# Antibody substitutions against the Vibrio UPF0145 protein BCT11_17495

Target, UPF0145 protein BCT11_17495: MNLEKILMSTTNSIIDGFYIAENKGIVTSSVVSGTNIFRDVFAGFRDVIGGKSQSYTNKIEEIKLEALEGLKTQAIDKSCNAILGVSIDVDEISGGGKSMLMVTAVGTAVVAKSRS

Starting antibody Fv, numbered sequentially along each chain: VH: DVQLQESGPSLVKPSQTLSLTCSVTGDKVSIHMWSWIRKFPGNRLEYMGYVDIFDETLYNPSLKSRISITRDTSKNQYYLDLNSVTTEDTATYYCANLLNEYWGQGTLVTVSA VL: DIVLTQSPATLSVTPGNSVSLSCRASQSVSTYLHWYQQKSHESPRLLIKAASTRVSGIPSRFSGSGSGTDFTLSINSVETEDFGMYFCQQDYSSLDTFGGGTKLEIK

Predicted starting complex, target first:
Amino acid sequence: MNLEKILMSTTNSIIDGFYIAENKGIVTSSVVSGTNIFRDVFAGFRDVIGGKSQSYTNKIEEIKLEALEGLKTQAIDKSCNAILGVSIDVDEISGGGKSMLMVTAVGTAVVAKSRS
Amino acid sequence: DVQLQESGPSLVKPSQTLSLTCSVTGDKVSIHMWSWIRKFPGNRLEYMGYVDIFDETLYNPSLKSRISITRDTSKNQYYLDLNSVTTEDTATYYCANLLNEYWGQGTLVTVSA
Amino acid sequence: DIVLTQSPATLSVTPGNSVSLSCRASQSVSTYLHWYQQKSHESPRLLIKAASTRVSGIPSRFSGSGSGTDFTLSINSVETEDFGMYFCQQDYSSLDTFGGGTKLEIK
């Protein structure tokens, strides 16, 4: 199954012309990433760079994409072609002098079939 | 499975630059913090520094301005350069992702005339 | 830099007996103190994270305690595979540091 062909949706429905033939249950994916952050350095990083918040945003989006690719892998392992009800959470957790980003993606793996 | 593998010369002459590569498989260099650690003869460990997901670095002051840690996300690799080495830089060098508990196997680098 | 001082430098023990290894920090590291084991020709192996949390797969005979500046790794009923080097490491500060190590050897 090609990962690029896995349909993903944040809703519990698929596009017109398809129905859910099987529900194979919950799939999850988590990515844990570290950064060079003290609270003061992280706060100063945003203050100093101003517009560099786009660089931070771009990195978080990269991590989100990795978590979503993990969901697709889980769906393929269950012989599914779609993932519904996708939800993504991003948590920043400080650990001593460093911060971690944990991105968790969750969804329901299904077999979607054409009505026609 | 994640694998870290150090590579580079096993012998470097004094005053030269020690250059090592860490090749990463099973995870992406671009989304993690990556470190270099070395173990001296006599079993002392020294944390050398890291590069993070924003290409920001922190280096052990004991290495002064001799150290550089860089990465190439397109090759999924990161690097150590240590300038102006002396025999006191003889050690086993490890690449590591300490937050996710991954270590390379280590590579012995001997600095000798 | 936060200096971690480990004692004793060498600890000789008969298998079956229990031991405690000490790590003292030059300033508080809260609970951000970790314990590693390293055997000859191997990479360090994380045993205890955050002072007291045993890593998955580590035998229950290993335990850690302490906070602030004084930390202890305890090994109940030492087994022959436990001999080797033990290091503490802190990541409370931006610069990680390691202790000087304790060699655990057969008596």

All structures and outcomes here are computed predictions, with no experimental measurement behind them.

## Step 1

Q: The starting antibody has no reliably modelled position on the target, so its contacts are unknown. What does heavy Asp52→His / light Asp91→Ser / light Tyr92→His do in CDR-H2 and CDR-L3?

A: It is predicted to weaken binding. Two negative charges are removed, but the placement remains too uncertain to suggest a cause.

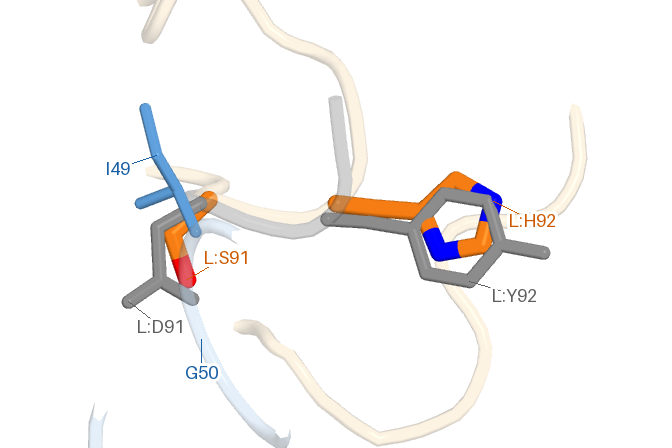
Light Asp91→Ser / Tyr92→His with target Ile49 and Gly50, the old binder laid onto the new pose (old side chains gray, new orange, target blue). Throughout, dashed lines are the polar contacts of just the one model drawn; the text follows the consensus of the predictions, so the two can differ.

## Step 2

Q: Does heavy Ser30→Asn / Met33→Gln, which puts two amides into CDR-H1, help the starting antibody?

A: The variant is predicted to bind worse. Neither design offers trustworthy contacts to explain why.

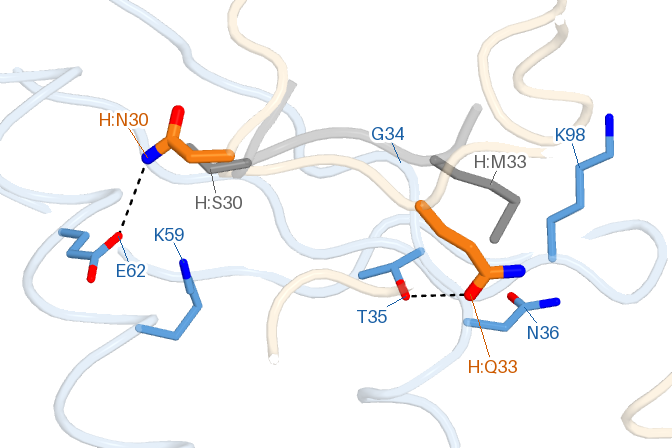
Heavy Ser30→Asn / Met33→Gln with target Gly34, Thr35, Lys59 and Glu62.

## Step 3

Q: What happens with light Asp91→Val alone, trading a CDR-L3 carboxylate for a branched hydrocarbon?

A: Predicted binding diminishes. The aspartate's charge or polarity may be useful, though no partner can be identified in these models.

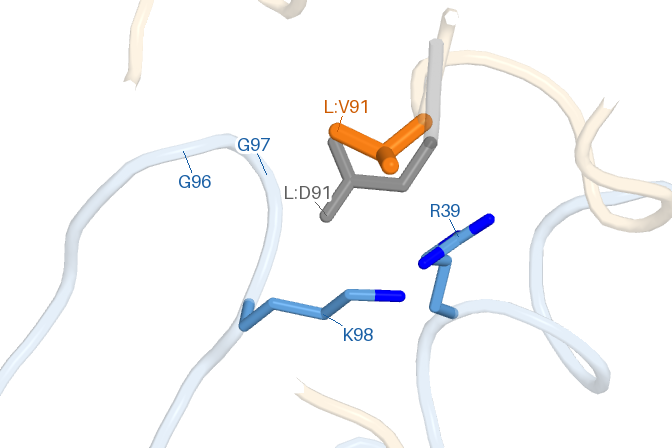
Light Asp91→Val with target Arg39, Gly97 and Lys98, the old binder laid onto the new pose.

## Step 4

Q: Heavy Ile53→Val / light Tyr32→Val shrinks side chains in CDR-H2 and CDR-L1. How does it fare?

A: It is predicted to bind more weakly. Lost packing surface is conceivable, but the complex is too uncertain to show it.

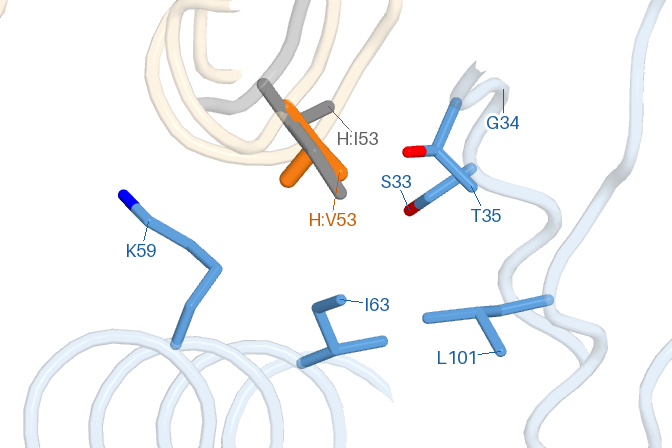
Heavy Ile53→Val with target Thr35, Lys59 and Ile63.

## Step 5

Q: What about heavy Ser30→Lys / light Tyr32→Ser / light Ser94→Gly, which adds charge to CDR-H1 and trims CDR-L1 and CDR-L3?

A: The combination is predicted to be damaging, with no dependable contacts to interpret. The starting antibody remains the current lead.

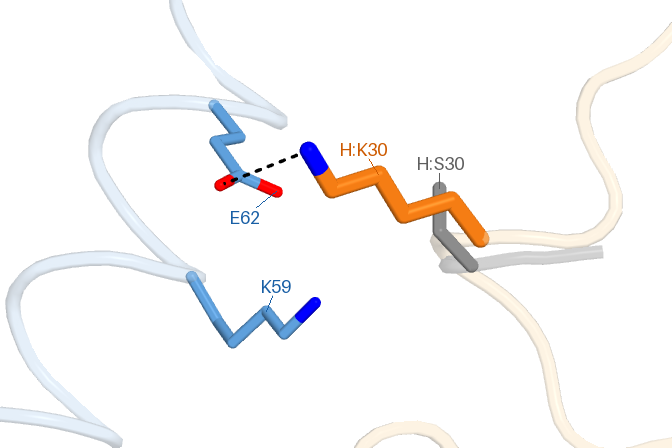
Heavy Ser30→Lys with target Lys59 and Glu62.

## Step 6

Q: Heavy Leu99→Ile moves the branch point of a CDR-H3 side chain whose contacts are unknown. Does that matter?

A: The variant is predicted to bind more tightly and becomes the current lead. The complex is now well defined, with heavy Ile99 against Met100 on a target strand. Since leucine and isoleucine match in size, the gain probably comes from shape or loop conformation.

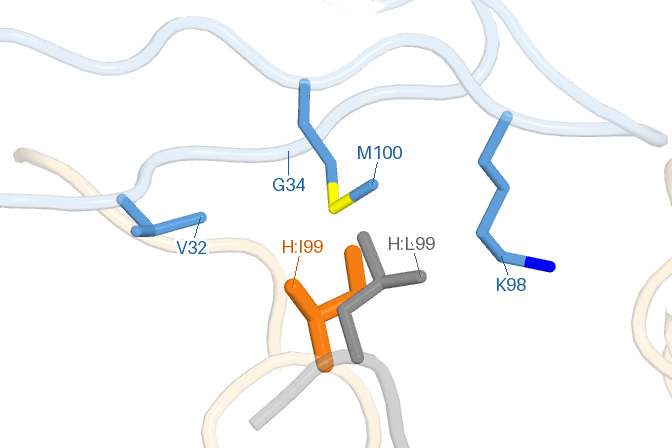
Heavy Leu99→Ile with target Val32, Gly34, Lys98 and Met100.

## Step 7

Q: Heavy Asp52 hydrogen-bonds to target Thr35, and heavy Phe54 lies against target Thr35, Tyr56 and Lys59. Light Asp91 and Tyr92 bond backbone to backbone with target Gly97, the tyrosine also touching target Gly96. What follows from heavy Asp52→Pro / heavy Phe54→Tyr / light Asp91→Glu / light Tyr92→Phe?

A: Binding is predicted to weaken, and the placement becomes uncertain. Proline cannot make aspartate's side-chain hydrogen bonds and may distort CDR-H2, but any of the substitutions could contribute.

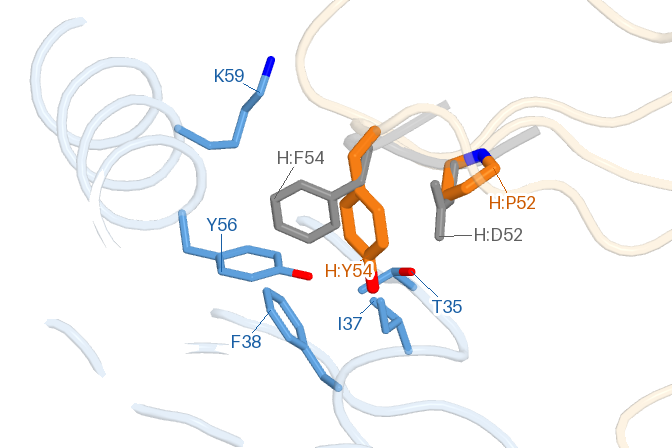
Heavy Asp52→Pro / Phe54→Tyr with target Thr35, Tyr56 and Lys59, the variant laid onto the earlier design's pose.

## Step 8

Q: Heavy Ile31 rests on the target helix at Glu62, Ile63 and Glu66, and its backbone bonds to target Ser33. Heavy Ile53 and Phe54 both meet target Lys59, while heavy Ile99 meets target Met100. How does heavy Ile31→Ala / Ile53→Phe / Phe54→Leu / Ile99→Arg perform?

A: It is predicted to bind far worse and has no clear docking position. Reshaping nonpolar contacts in all three heavy loops, including putting a charge beside target Met100, may disrupt too much at once.

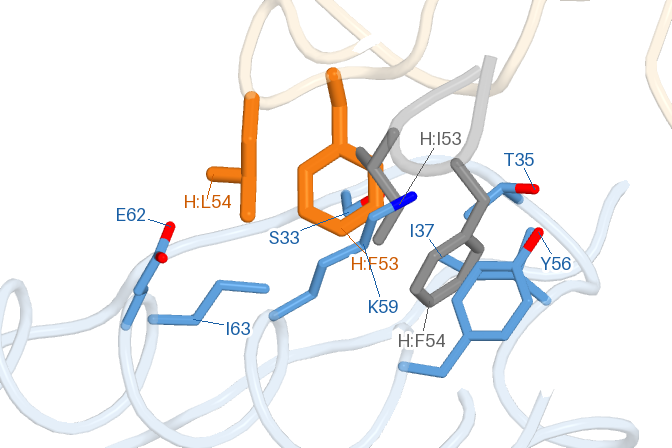
Heavy Ile53→Phe / Phe54→Leu with target Thr35, Ile37, Tyr56 and Lys59.

## Step 9

Q: Heavy Ile31 sits on the target helix, heavy Leu58 grazes target Asn36, and light Ser94 skims target Asn36, Gly97 and Lys98. What does heavy Ile31→Leu / heavy Leu58→Asn / light Ser94→Ile do?

A: It is predicted to diminish binding. The variant cannot be placed reliably, so the cause is unresolved.

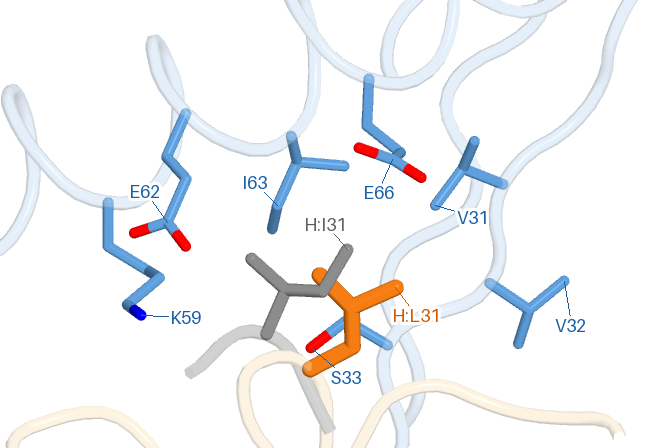
Heavy Ile31→Leu with target Ser33, Glu62, Ile63 and Glu66.

## Step 10

Q: Heavy Ile31→Val removes one carbon from the side chain against target Glu62, Ile63 and Glu66. What is the effect?

A: Weaker binding is predicted, and the complex loses definition. Valine may be too short to fill the space beside the helix.

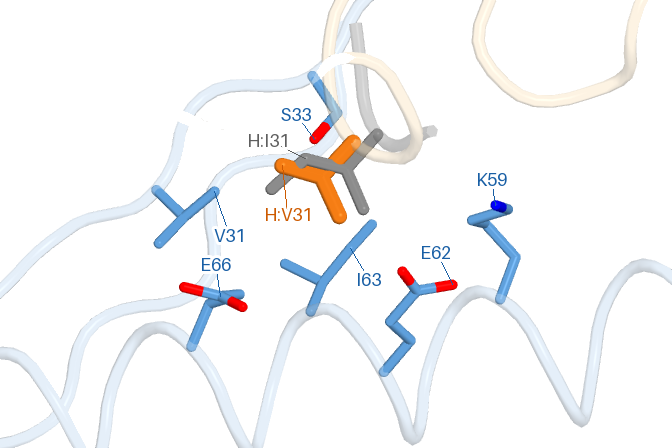
Heavy Ile31→Val with target Ser33, Glu62, Ile63 and Glu66.

## Step 11

Q: Light Tyr92 touches target Gly96 and shares a backbone hydrogen bond with target Gly97. What happens when light Tyr92→Phe removes its hydroxyl?

A: The substitution is predicted to be tolerated, with binding about the same, and is not carried forward. These contacts persist, and the backbone of light Ser94 gains a bond to target Lys98. The hydroxyl appears dispensable.

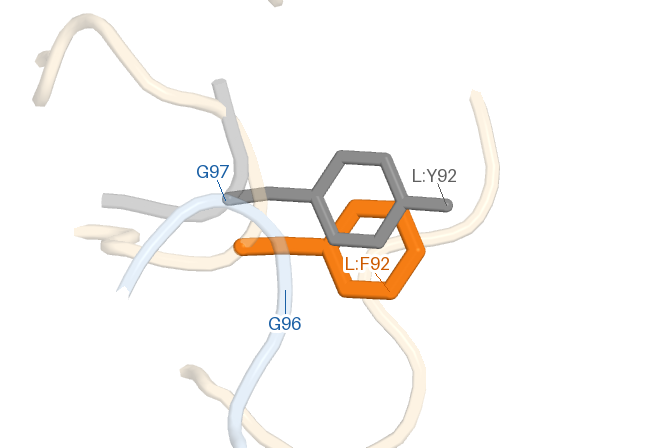
Light Tyr92→Phe with target Gly96 and Gly97.

## Step 12

Q: Heavy Met33 lies against target Gly34, Thr35 and Lys98, and heavy Phe54 against target Thr35, Tyr56 and Lys59. How does heavy Met33→Asp / Phe54→Leu fare?

A: The pair is predicted to strengthen binding and joins the current lead. The antibody shifts, and heavy Asp33 hydrogen-bonds to target Thr35 and the backbone of target Asn36, while pairing backbones with target Gly34. Heavy Leu54 meets target Ile37, Ser55 and Tyr56. Heavy His32 moves its hydrogen bond from target Val32 to Gly34, and heavy Ile31 leaves target Glu62 and Glu66.

A short hydrogen-bond acceptor may suit this polar stretch of the target better than methionine does, although neither substitution is tested alone.

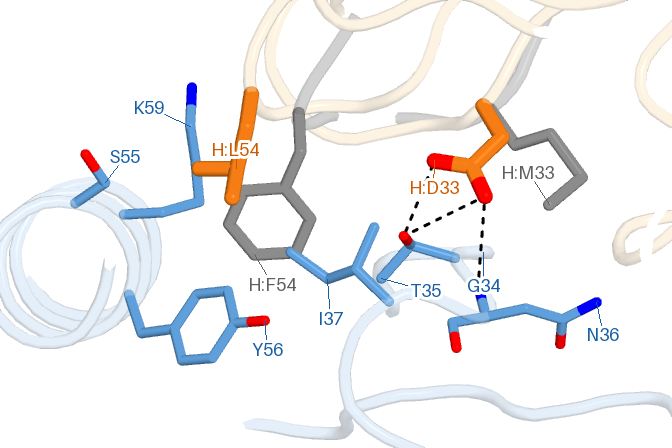
Heavy Met33→Asp / Phe54→Leu with target Gly34, Thr35, Asn36, Ile37 and Tyr56.

## Step 13

Q: Heavy Ile31 now touches target Ile63 and bonds through its backbone to target Ser33. What does heavy Ile31→Leu do by itself?

A: Predicted binding is essentially unchanged, so the current lead keeps isoleucine. Leucine retains the bond to target Ser33, trades target Ile63 for Val31 and pairs backbones with target Gly34. Heavy Asn100 loses its bond to that glycine, so gains and losses may cancel.

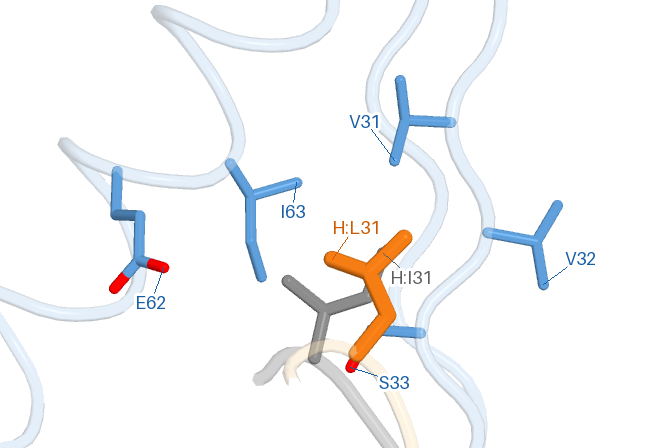
Heavy Ile31→Leu with target Val31, Ser33 and Ile63.

## Step 14

Q: In CDR-H1, heavy Lys28 forms a salt bridge with target Glu66, and heavy Ile31 contacts target Ser33 and Ile63. Heavy His32 touches target Ser33 and bonds to the backbone of target Gly34. What comes of heavy Lys28→Asn / Ile31→Leu / His32→Tyr?

A: This variant is predicted to bind better and becomes the current lead. Heavy Asn28 gives up the salt bridge, but heavy Leu31 spans target Val31, Ser33 and Ile63 and pairs backbones with target Gly34. Heavy Tyr32 covers target Ser33 and Gly34 and bonds to the backbone of target Val32. Elsewhere, light Asp91 gains a salt bridge to target Lys98, while heavy Ser30 and Ile53 lose hydrogen bonds to the helix.

Leucine alone is neutral, so the gain seems to need one or both of its companions. Plausibly, the larger ring fits over the strand where glycine leaves room.

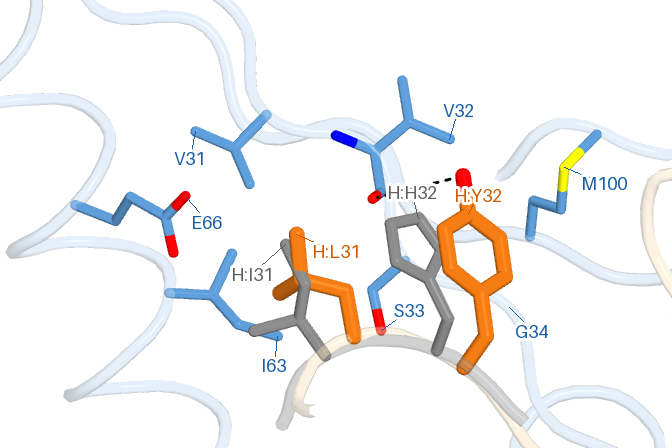
Heavy Ile31→Leu / His32→Tyr with target Val31, Val32, Ser33, Gly34 and Ile63.

## Step 15

Q: Heavy Asn100 only brushes target Met100, and light Tyr92 just reaches target Arg39. Light Val55 in CDR-L2 and light Asp96 in CDR-L3 have no consistent partners on the target. What does heavy Asn100→Arg / light Val55→Asn / light Tyr92→Gly / light Asp96→Tyr do?

A: It is predicted to boost binding, and all four substitutions are kept. Heavy Arg100 lies against target Met100, and light Tyr96 and Asp91 gain hydrogen bonds to target Asn36. Light Gly92 stays marginal, and light Asn55 makes no regular contact. The longer arginine and tyrosine may close gaps, but their separate contributions are unknown.

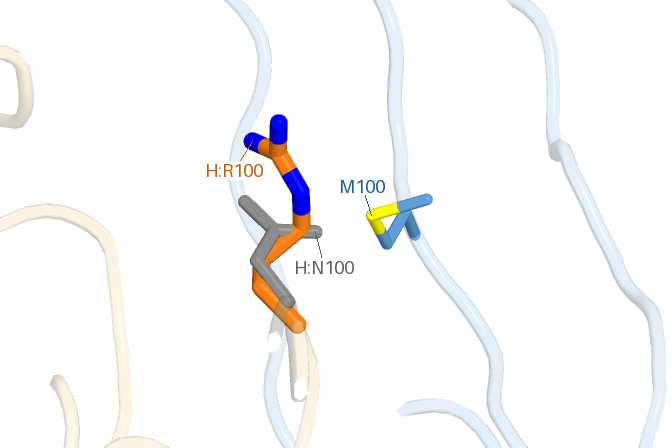
Heavy Asn100→Arg with target Met100.

## The final design

The best design combines steps 6, 12, 14 and 15 and is predicted to bind far more tightly than the start, through a confidently modelled interface.

Its sequence: VH: DVQLQESGPSLVKPSQTLSLTCSVTGDNVSLYDWSWIRKFPGNRLEYMGYVDILDETLYNPSLKSRISITRDTSKNQYYLDLNSVTTEDTATYYCANLIREYWGQGTLVTVSA VL: DIVLTQSPATLSVTPGNSVSLSCRASQSVSTYLHWYQQKSHESPRLLIKAASTRNSGIPSRFSGSGSGTDFTLSINSVETEDFGMYFCQQDGSSLYTFGGGTKLEIK

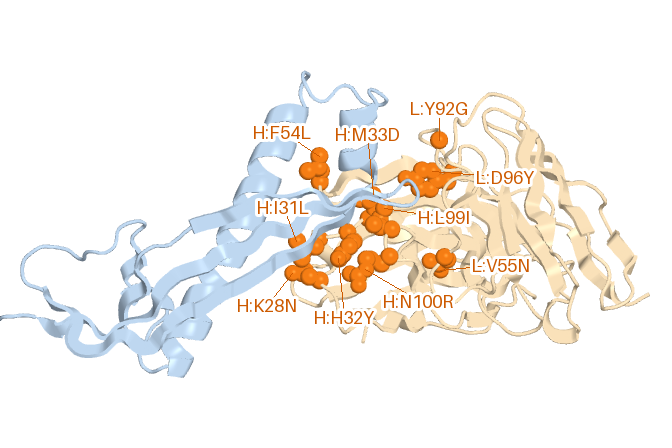
The whole final complex, with the target pale blue, the binder pale orange and side chains that differ from the start as orange spheres.

## What this target wants

The predictions favor a CDR-H1 that follows the target strand from Val31 to Thr35. That means leucine or isoleucine at heavy 31, a ring such as tyrosine at heavy 32 and a short acceptor such as aspartate at heavy 33. In CDR-H3, they favor branched, nonpolar heavy Ile99 and long heavy Arg100 against target Met100. Of all the retained substitutions, only heavy Leu99→Ile shows a predicted gain in isolation.

In CDR-H2, the model places aliphatic heavy Ile53 and Leu54 against the target's helices, flanked by salt bridges from heavy Asp52 to target Arg46 and heavy Glu56 to target Lys52. It also pairs acidic light Asp91 with target Arg39 and Lys98, rests aromatic light Tyr32 on target Arg39 and Gly97, and hydrogen-bonds light Tyr96 to target Asn36.

The predictions argue against shortening heavy 31 or replacing light Asp91. Less certainly, since these changes occur only in combinations, they disfavor replacing heavy Asp52, heavy Ile53 or light Tyr32, and putting arginine at heavy 99.